Editing a nanobody against dynein light chain roadblock

The target was the animal dynein light chain roadblock, a small subunit of the dynein motor. The site covered its N-terminal helix, the largely hydrophobic strands beside it and the surrounding loops. Structures and the effects of edits were all computed, and none was measured in an experiment.

Target sequence: MSEVEETLKRIGSHKGVIGIIVVNQEGIPIRTTLDNSTTVQYAGLIHQLTAKARSTVRDIDPQNDLTFLRIRSKKHEIMVAPEKEYMLIVIQNPGIAERSS

Starting nanobody: DVQLVESGGGLVQAGGSLRLSCAASGFTGFILDDYWGRQAPGKGREWVSDILRINGNAYYASSVKGRFTISRDNAKNTLYLQMNNLKPEDTALYYCVKLPLISVDSVIPVWGQGTQVTVSS

Structure prediction before any mutation:
């Protein structure tokens, strides 16, 4: 098992983390801890949303760029790190850092 | 050239404290994970703690939770492990690891020689 696979498995096992997906430049998932149908759904939807978010950031200030996107909903928190070669998506319970007292 | 240099180990009595540092250089791109591992004599490698870059959360192995604190200084590109209330079973070679997310198929984690922590009873 490669170090990347071991790391993804460990991260996916962290308390409150539901899953982790790595997506390439074409929007194709290349690593995942989730089942195939869930992976494809998140990758496609988040890819579209992230493209719009990046456009919005640049329209407000052309000298700026999106580096991070956080979506908090009733059941989940989705964090997105859009990098040059890959996009990292983490799904977690919404109260891990703020409500776990 | 990527490089990780651990420091701060040593001999300490049980109940004592040490602070480990891991200075990194030469890394580019996104780091998926920053973690500390350890290897006790005659045992396999054990994950100790990480900070997941994307959410900023720290996570700990059950054997160290409440006693160890991981932190990161991005300006200095340095990862820290504050170890309190040390026990003889914490005796090990401690090493830091970075996993850059530049290529999912070809990344080999970089770690240095490690820093020895020895806890006497």
């Amino acid at each position: 098992m490669s170090e990347v696979e071991e790391t993804l498995k460990r991260i996916g096992s962290h308390k409150g983390v539901i899953g982790i997906i790595v997506v390439n430049q074409e929007g194709i998932p290349i690593r995942t801890t989730l089942d195939n149908s869930t992976t494809v759904q998140y990758a496609g939807l988040i890819h579209q949303l992230t493209a719009k978010a990046r456009s919005t950031v640049r329209d407000i200030d052309p000298q700026n760029d999106l580096t991070f996107l956080r979506i908090r909903s009733k059941k989940h928190e989705i964090m997105v790190a859009p990098e040059k070669e890959y996009m990292l998506i983490v799904i977690q319970n919404p109260g891990i850092a703020e409500r776990s007292s | 050239d990527v490089q990780l240099v651990e420091s701060g180990g040593g001999l300490v009595q049980a109940g004592g404290s040490l602070r480990l540092s891991c200075a990194a250089s030469g890394f580019t791109g996104f780091i998926l994970d920053d973690y500390w591992g350890r290897q006790a004599p005659g045992k396999g490698r054990e994950w100790v703690s990480d900070i997941l870059r994307i959410n900023g959360n720290a996570y700990y192995a059950s054997s160290v939770k409440g006693r160890f604190t991981i932190s990161r200084d991005n300006a200095k590109n340095t990862l820290y492990l504050q170890m309190n209330n040390l026990k003889p079973e914490d005796t090990a070679l401690y090493y830091c690891v970075k996993l850059p997310l530049i290529s999912v198929d070809s990344v080999i984690p970089v770690w240095g020689q490690g820093t020895q922590v020895t806890v006497s009873s």

Numbering is sequential along each chain and follows no antibody scheme. In the starting model, CDR1 and CDR2 lay across the target's helix and strands, while CDR3 reached target E3, V4, R31 and Y86. Each trial was built on the best design so far and compared with it.

Trial 1, F30L in CDR1, was predicted to be tolerated. Phenylalanine had rested against target A81, E83 and L88, and leucine traded A81 for Y86. An aliphatic side chain apparently served about as well as the ring, and F30 stayed.

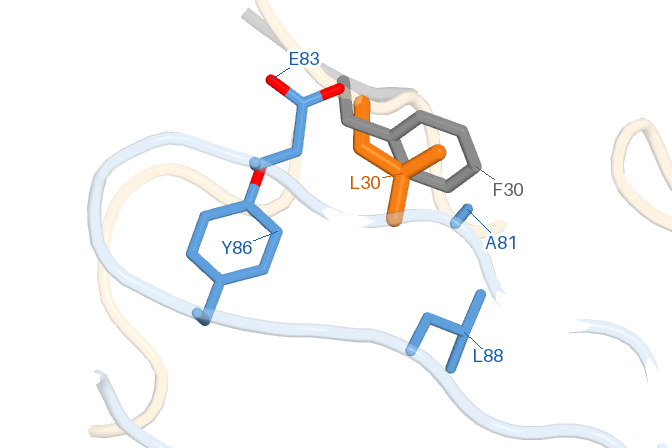
F30L beside target A81, E83, Y86 and L88, with the old side chain gray, the new one orange and target residues blue. Here and below, any dashes link polar atoms that lie close in one sampled model; the text follows the consensus of the predictions, so the two can differ.

Trial 2 made Y59Q in CDR2 and ranked worse. Tyrosine had lain against target H14. Losing that ring contact may have mattered, but the glutamine variant could not be placed reliably enough to tell.

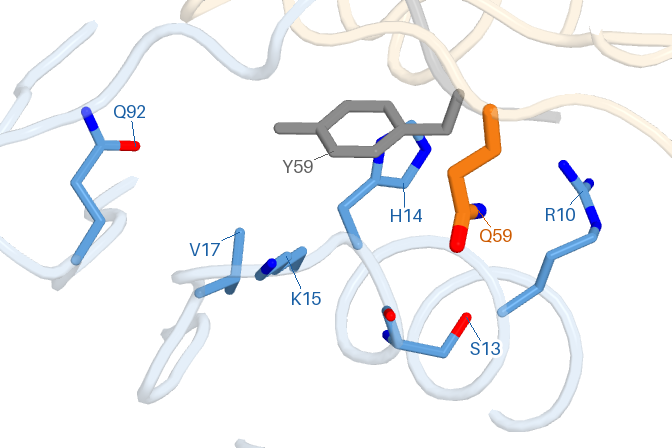
Y59Q with target R10, H14, K15 and Q92.

In trial 3, D105A in CDR3 came out ahead in the prediction and was carried forward. Aspartate had formed a salt bridge with target R31, whereas alanine sat against target Y86. Binder L101 also gained target E83 and L88, and binder R45 paired with target E3, though some packing was lost elsewhere. A salt bridge must repay the cost of stripping water from its charges, and this one may have been worth less than the rearranged contacts.

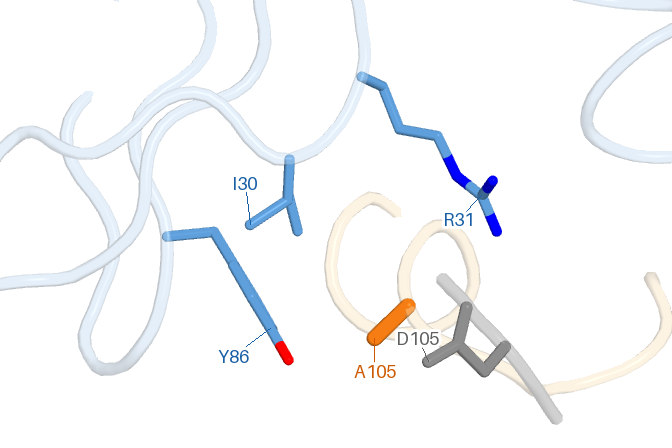
D105A with target I30, R31 and Y86.

With V104T in CDR3, trial 4, predicted affinity fell sharply. Valine had touched target V4 and V22 while its backbone hydrogen-bonded to target R31. Threonine held no steady contact, and the nanobody shifted. The two side chains are nearly the same shape, which suggests that a hydroxyl was unwelcome on this hydrophobic patch.

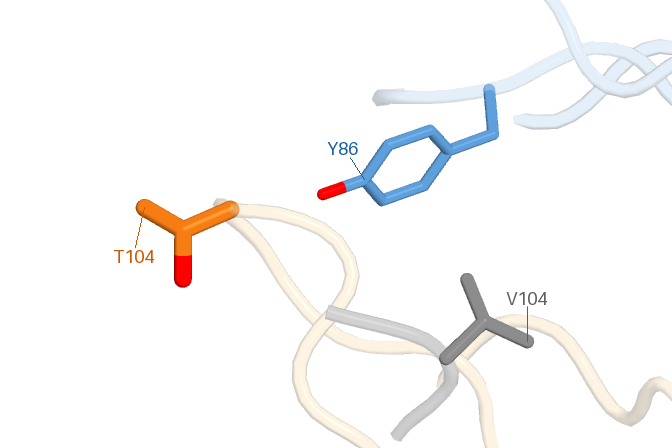
V104T near target Y86, with the old binder laid onto the new pose.

Trial 5, S103R in CDR3, was predicted to be advantageous and joined D105A in the best design so far. Both serine and arginine only grazed target V4, so direct contacts did not explain the gain. Elsewhere, contacts came and went: binder F30 gained a backbone hydrogen bond to target E83, for example, while binder A105 left target Y86.

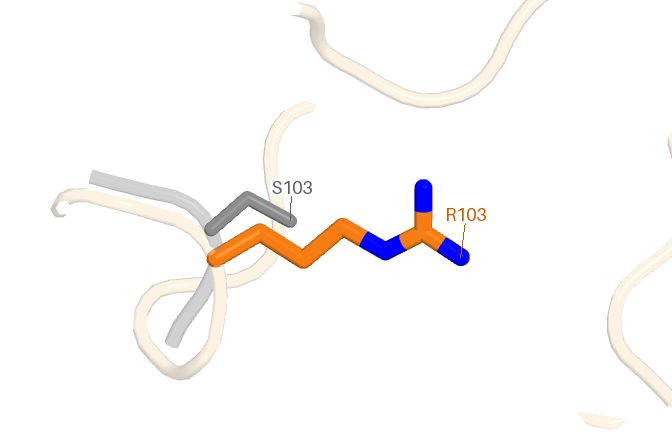
S103R, with no target residue close enough to be drawn.

Trial 6 introduced N55T in CDR2 and was predicted to bind much more weakly. Both residues touched target M79, but only asparagine hydrogen-bonded to target Q92. The shorter, branched threonine probably could not bring its polar group within reach.

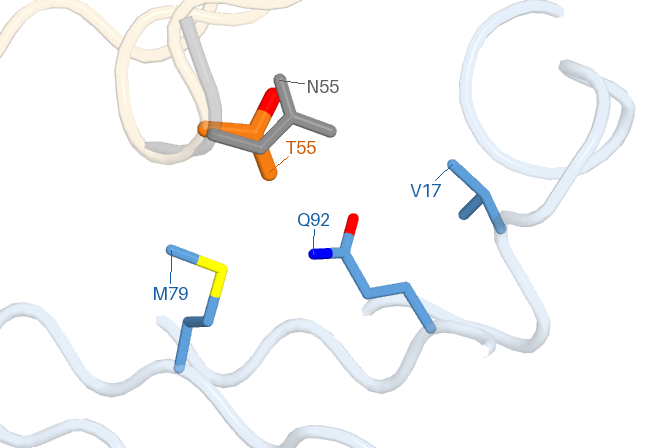
N55T with target V17, M79 and Q92.

G29R in CDR1, trial 7, ranked far worse. Glycine had only brushed target E83, and arginine did little more at target K84. The neighbouring binder F30, however, lost its backbone hydrogen bond to E83. Glycine may have allowed a loop shape that was harder for arginine to adopt.

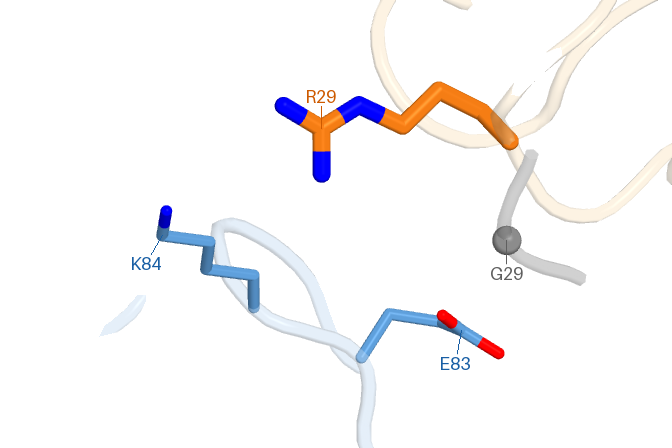
G29R with target E83 and K84.

Trial 8, I54F in CDR2, left predicted affinity about unchanged and was not kept. Isoleucine had nestled among target F68, M79, V80, L88 and V90. Phenylalanine retained M79 and V90 and turned toward target I11 and V17. This hydrophobic surface seemed broad enough to accept either shape.

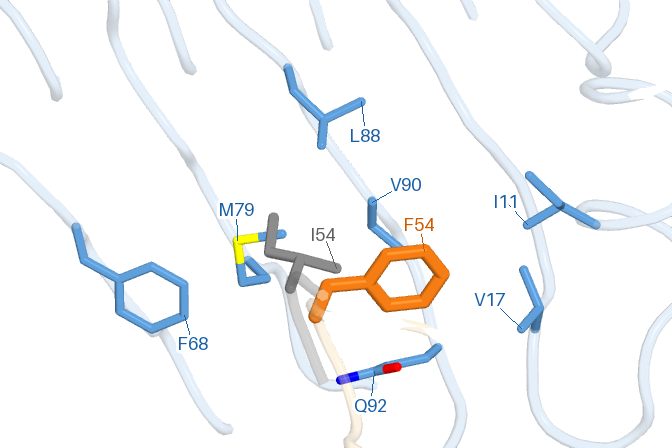
I54F with target I11, V17, F68, M79, L88 and V90.

In trial 9, I102P in CDR3 came out behind in the prediction. Neither residue made more than glancing contact near target Y86, but binder V104 lost target V22 and Y86, and binder A105 lost its backbone hydrogen bond to target R31. Proline restricts the backbone and may have displaced the stretch that followed it.

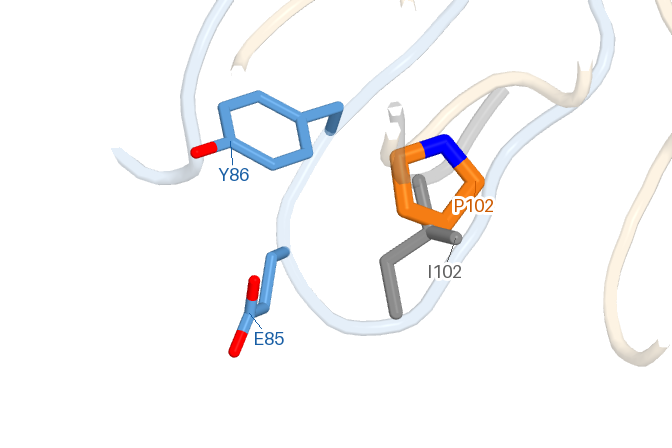
I102P with target E85 and Y86.

Trial 10 combined N55H and Y59Q in CDR2 and was predicted to be very damaging. The original residues had engaged target M79, Q92 and H14, and the model gave no dependable placement for their replacements. Y59Q had already ranked worse alone on the starting design, but the share due to N55H could not be separated.

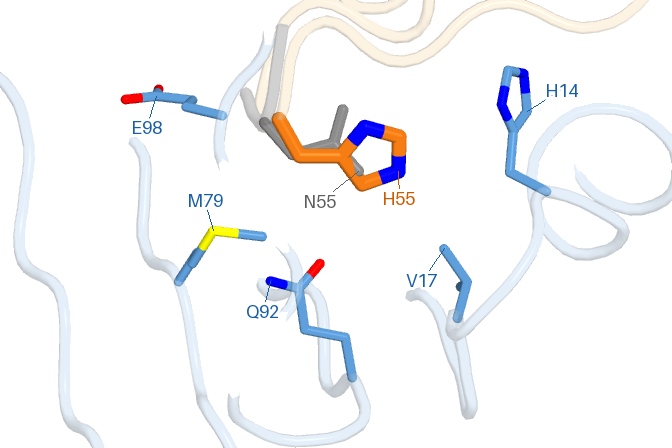
N55H with target H14, V17, M79 and Q92.

Trial 11, V107H in CDR3, ranked about level, so valine stayed. Valine had touched target S2 and paired its backbone with those of target E3 and V4. Histidine instead hydrogen-bonded to target S2 and R31 and leaned on target E5. The new contacts seemed to roughly offset the old.

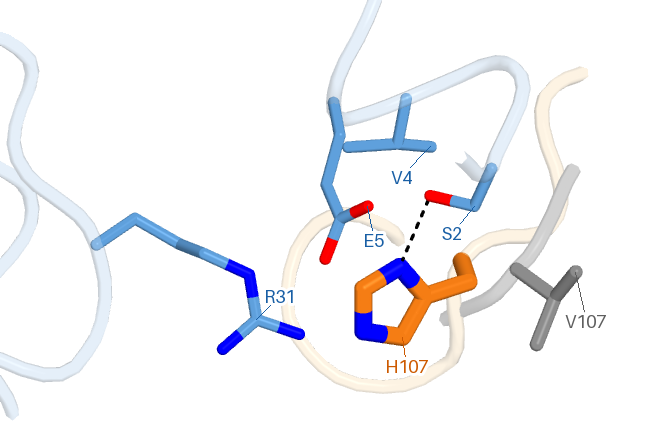
V107H with target S2, V4, E5 and R31.

Trial 12 made L52I in CDR2, and predicted affinity fell steeply. Isoleucine kept leucine's contact with target I11 and added target H14, so the contacts did not explain the drop. Branching next to the backbone may have fitted poorly here.

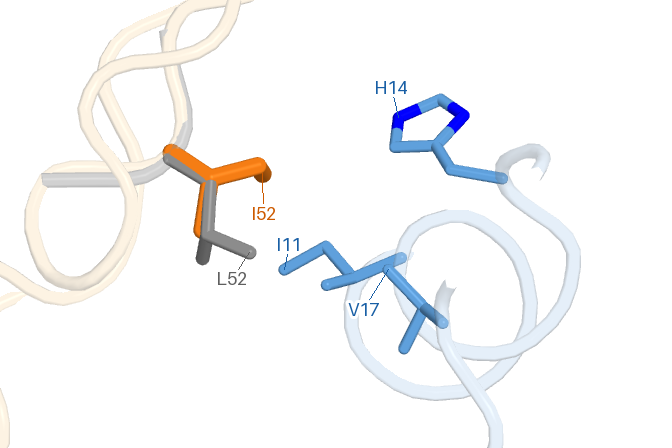
L52I with target I11, H14 and V17.

L101I in CDR3, trial 13, was predicted to bind more weakly. Leucine had fitted among target V22, E83, Y86 and L88, and isoleucine kept all but Y86. Moving the branch point plausibly left that space less well filled.

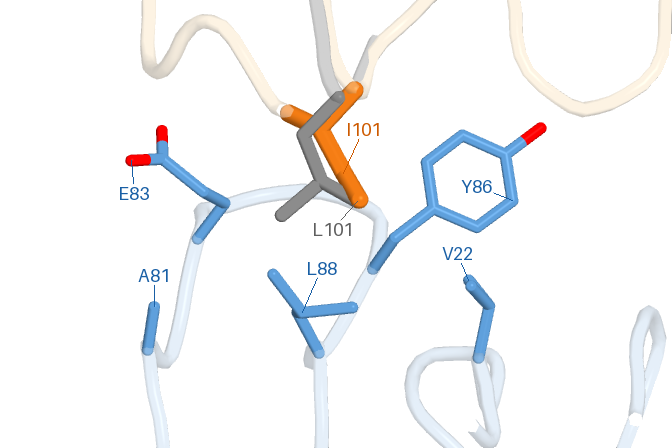
L101I with target V22, E83, Y86 and L88.

Trial 14 paired F30N in CDR1 with V104Y in CDR3 and came out far behind in the prediction. Asparagine hydrogen-bonded to target E83 but gave up phenylalanine's packing against target A81 and L88. Tyrosine lost valine's hold on target V22, Y86 and R31 and merely skimmed target E85. Polarity at 30, bulk at 104 or both could have been responsible.

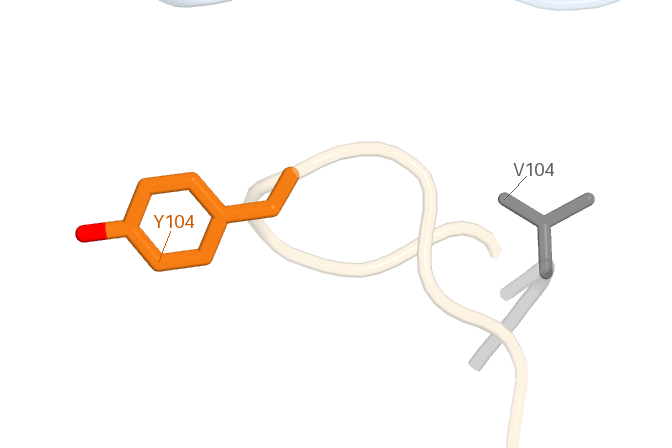
V104Y, with the old binder laid onto the new pose and no target residue close enough to be drawn.

In trial 15, R103V and A105E, both in CDR3, together ranked far worse. Position 103 still scarcely reached target V4. Glutamate replaced alanine's backbone hydrogen bond to target R31 with contacts to target I30 and Y86, including a hydrogen bond to the latter, while binder V107 lost its backbone pairing with target E3 and V4. A penalty for an acid at 105 would agree with trial 3, but this variant also removed the arginine favored in trial 5.

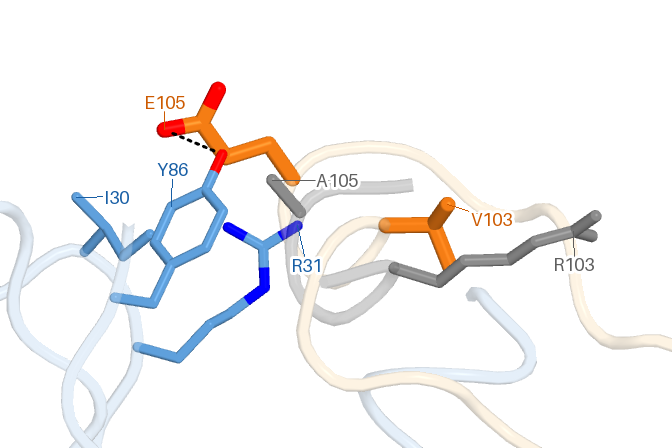
A105E and R103V with target I30, R31 and Y86.

Trial 16 combined D50E in CDR2 with P109E in CDR3 and was predicted to bind more tightly, so both edits were kept. In the best design so far, D50 had contacted only target H14. The longer glutamate kept a hydrogen bond there and restored a salt bridge to target R10 seen in the starting model. Proline had hardly touched target E3 and V4, whereas E109 lay against both and hydrogen-bonded to target T7 and, through its backbone, to E3. These gains apparently outweighed placing a negative charge near E3 and losing that residue's salt bridge with binder R45. Neither edit was tried alone.

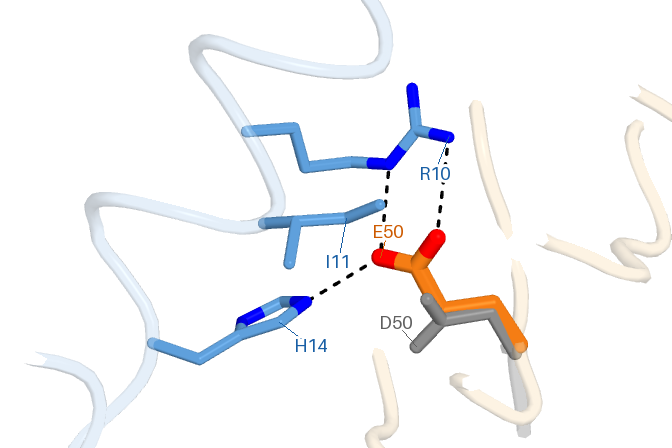
D50E with target R10, I11 and H14.

The best design overall came from trial 16 and carried D50E, S103R, D105A and P109E. It ranked far better than the start, and its interface was predicted with confidence.

Final nanobody: DVQLVESGGGLVQAGGSLRLSCAASGFTGFILDDYWGRQAPGKGREWVSEILRINGNAYYASSVKGRFTISRDNAKNTLYLQMNNLKPEDTALYYCVKLPLIRVASVIEVWGQGTQVTVSS

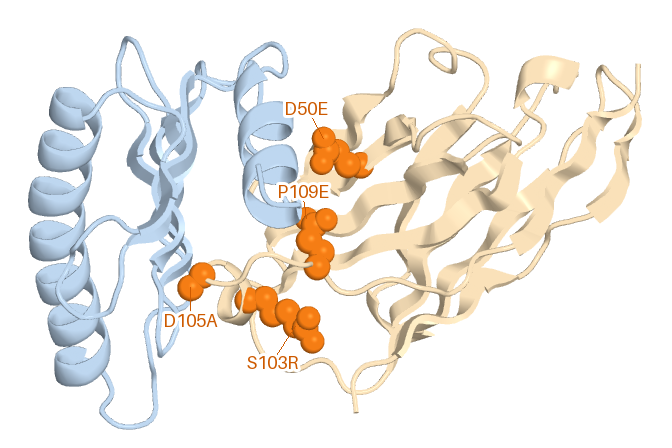
The final complex, with the target pale blue, the binder pale orange and side chains that differ from the start as orange spheres.

Taken together, the predictions favored a binder that covered the target's strands and adjoining helix with well-fitted hydrophobic side chains. Binder position 30 accepted phenylalanine or leucine, and position 54 isoleucine or phenylalanine. Other positions were more particular: leucine at 52 against target I11, and leucine at 101 and valine at 104 against target V22 and Y86.

Around that core, the predictions favored binder N55 bonding to target Q92, Y59 against target H14, and a CDR3 backbone able to hydrogen-bond to target R31, with alanine at 105 and arginine at 103. Glutamates at 50 and 109, reaching the target helix, were favored as a pair. The predictions argued against isoleucine at 52 or 101, threonine at 55 or 104, glutamine at 59, proline at 102, arginine in place of G29 and probably an acid at 105.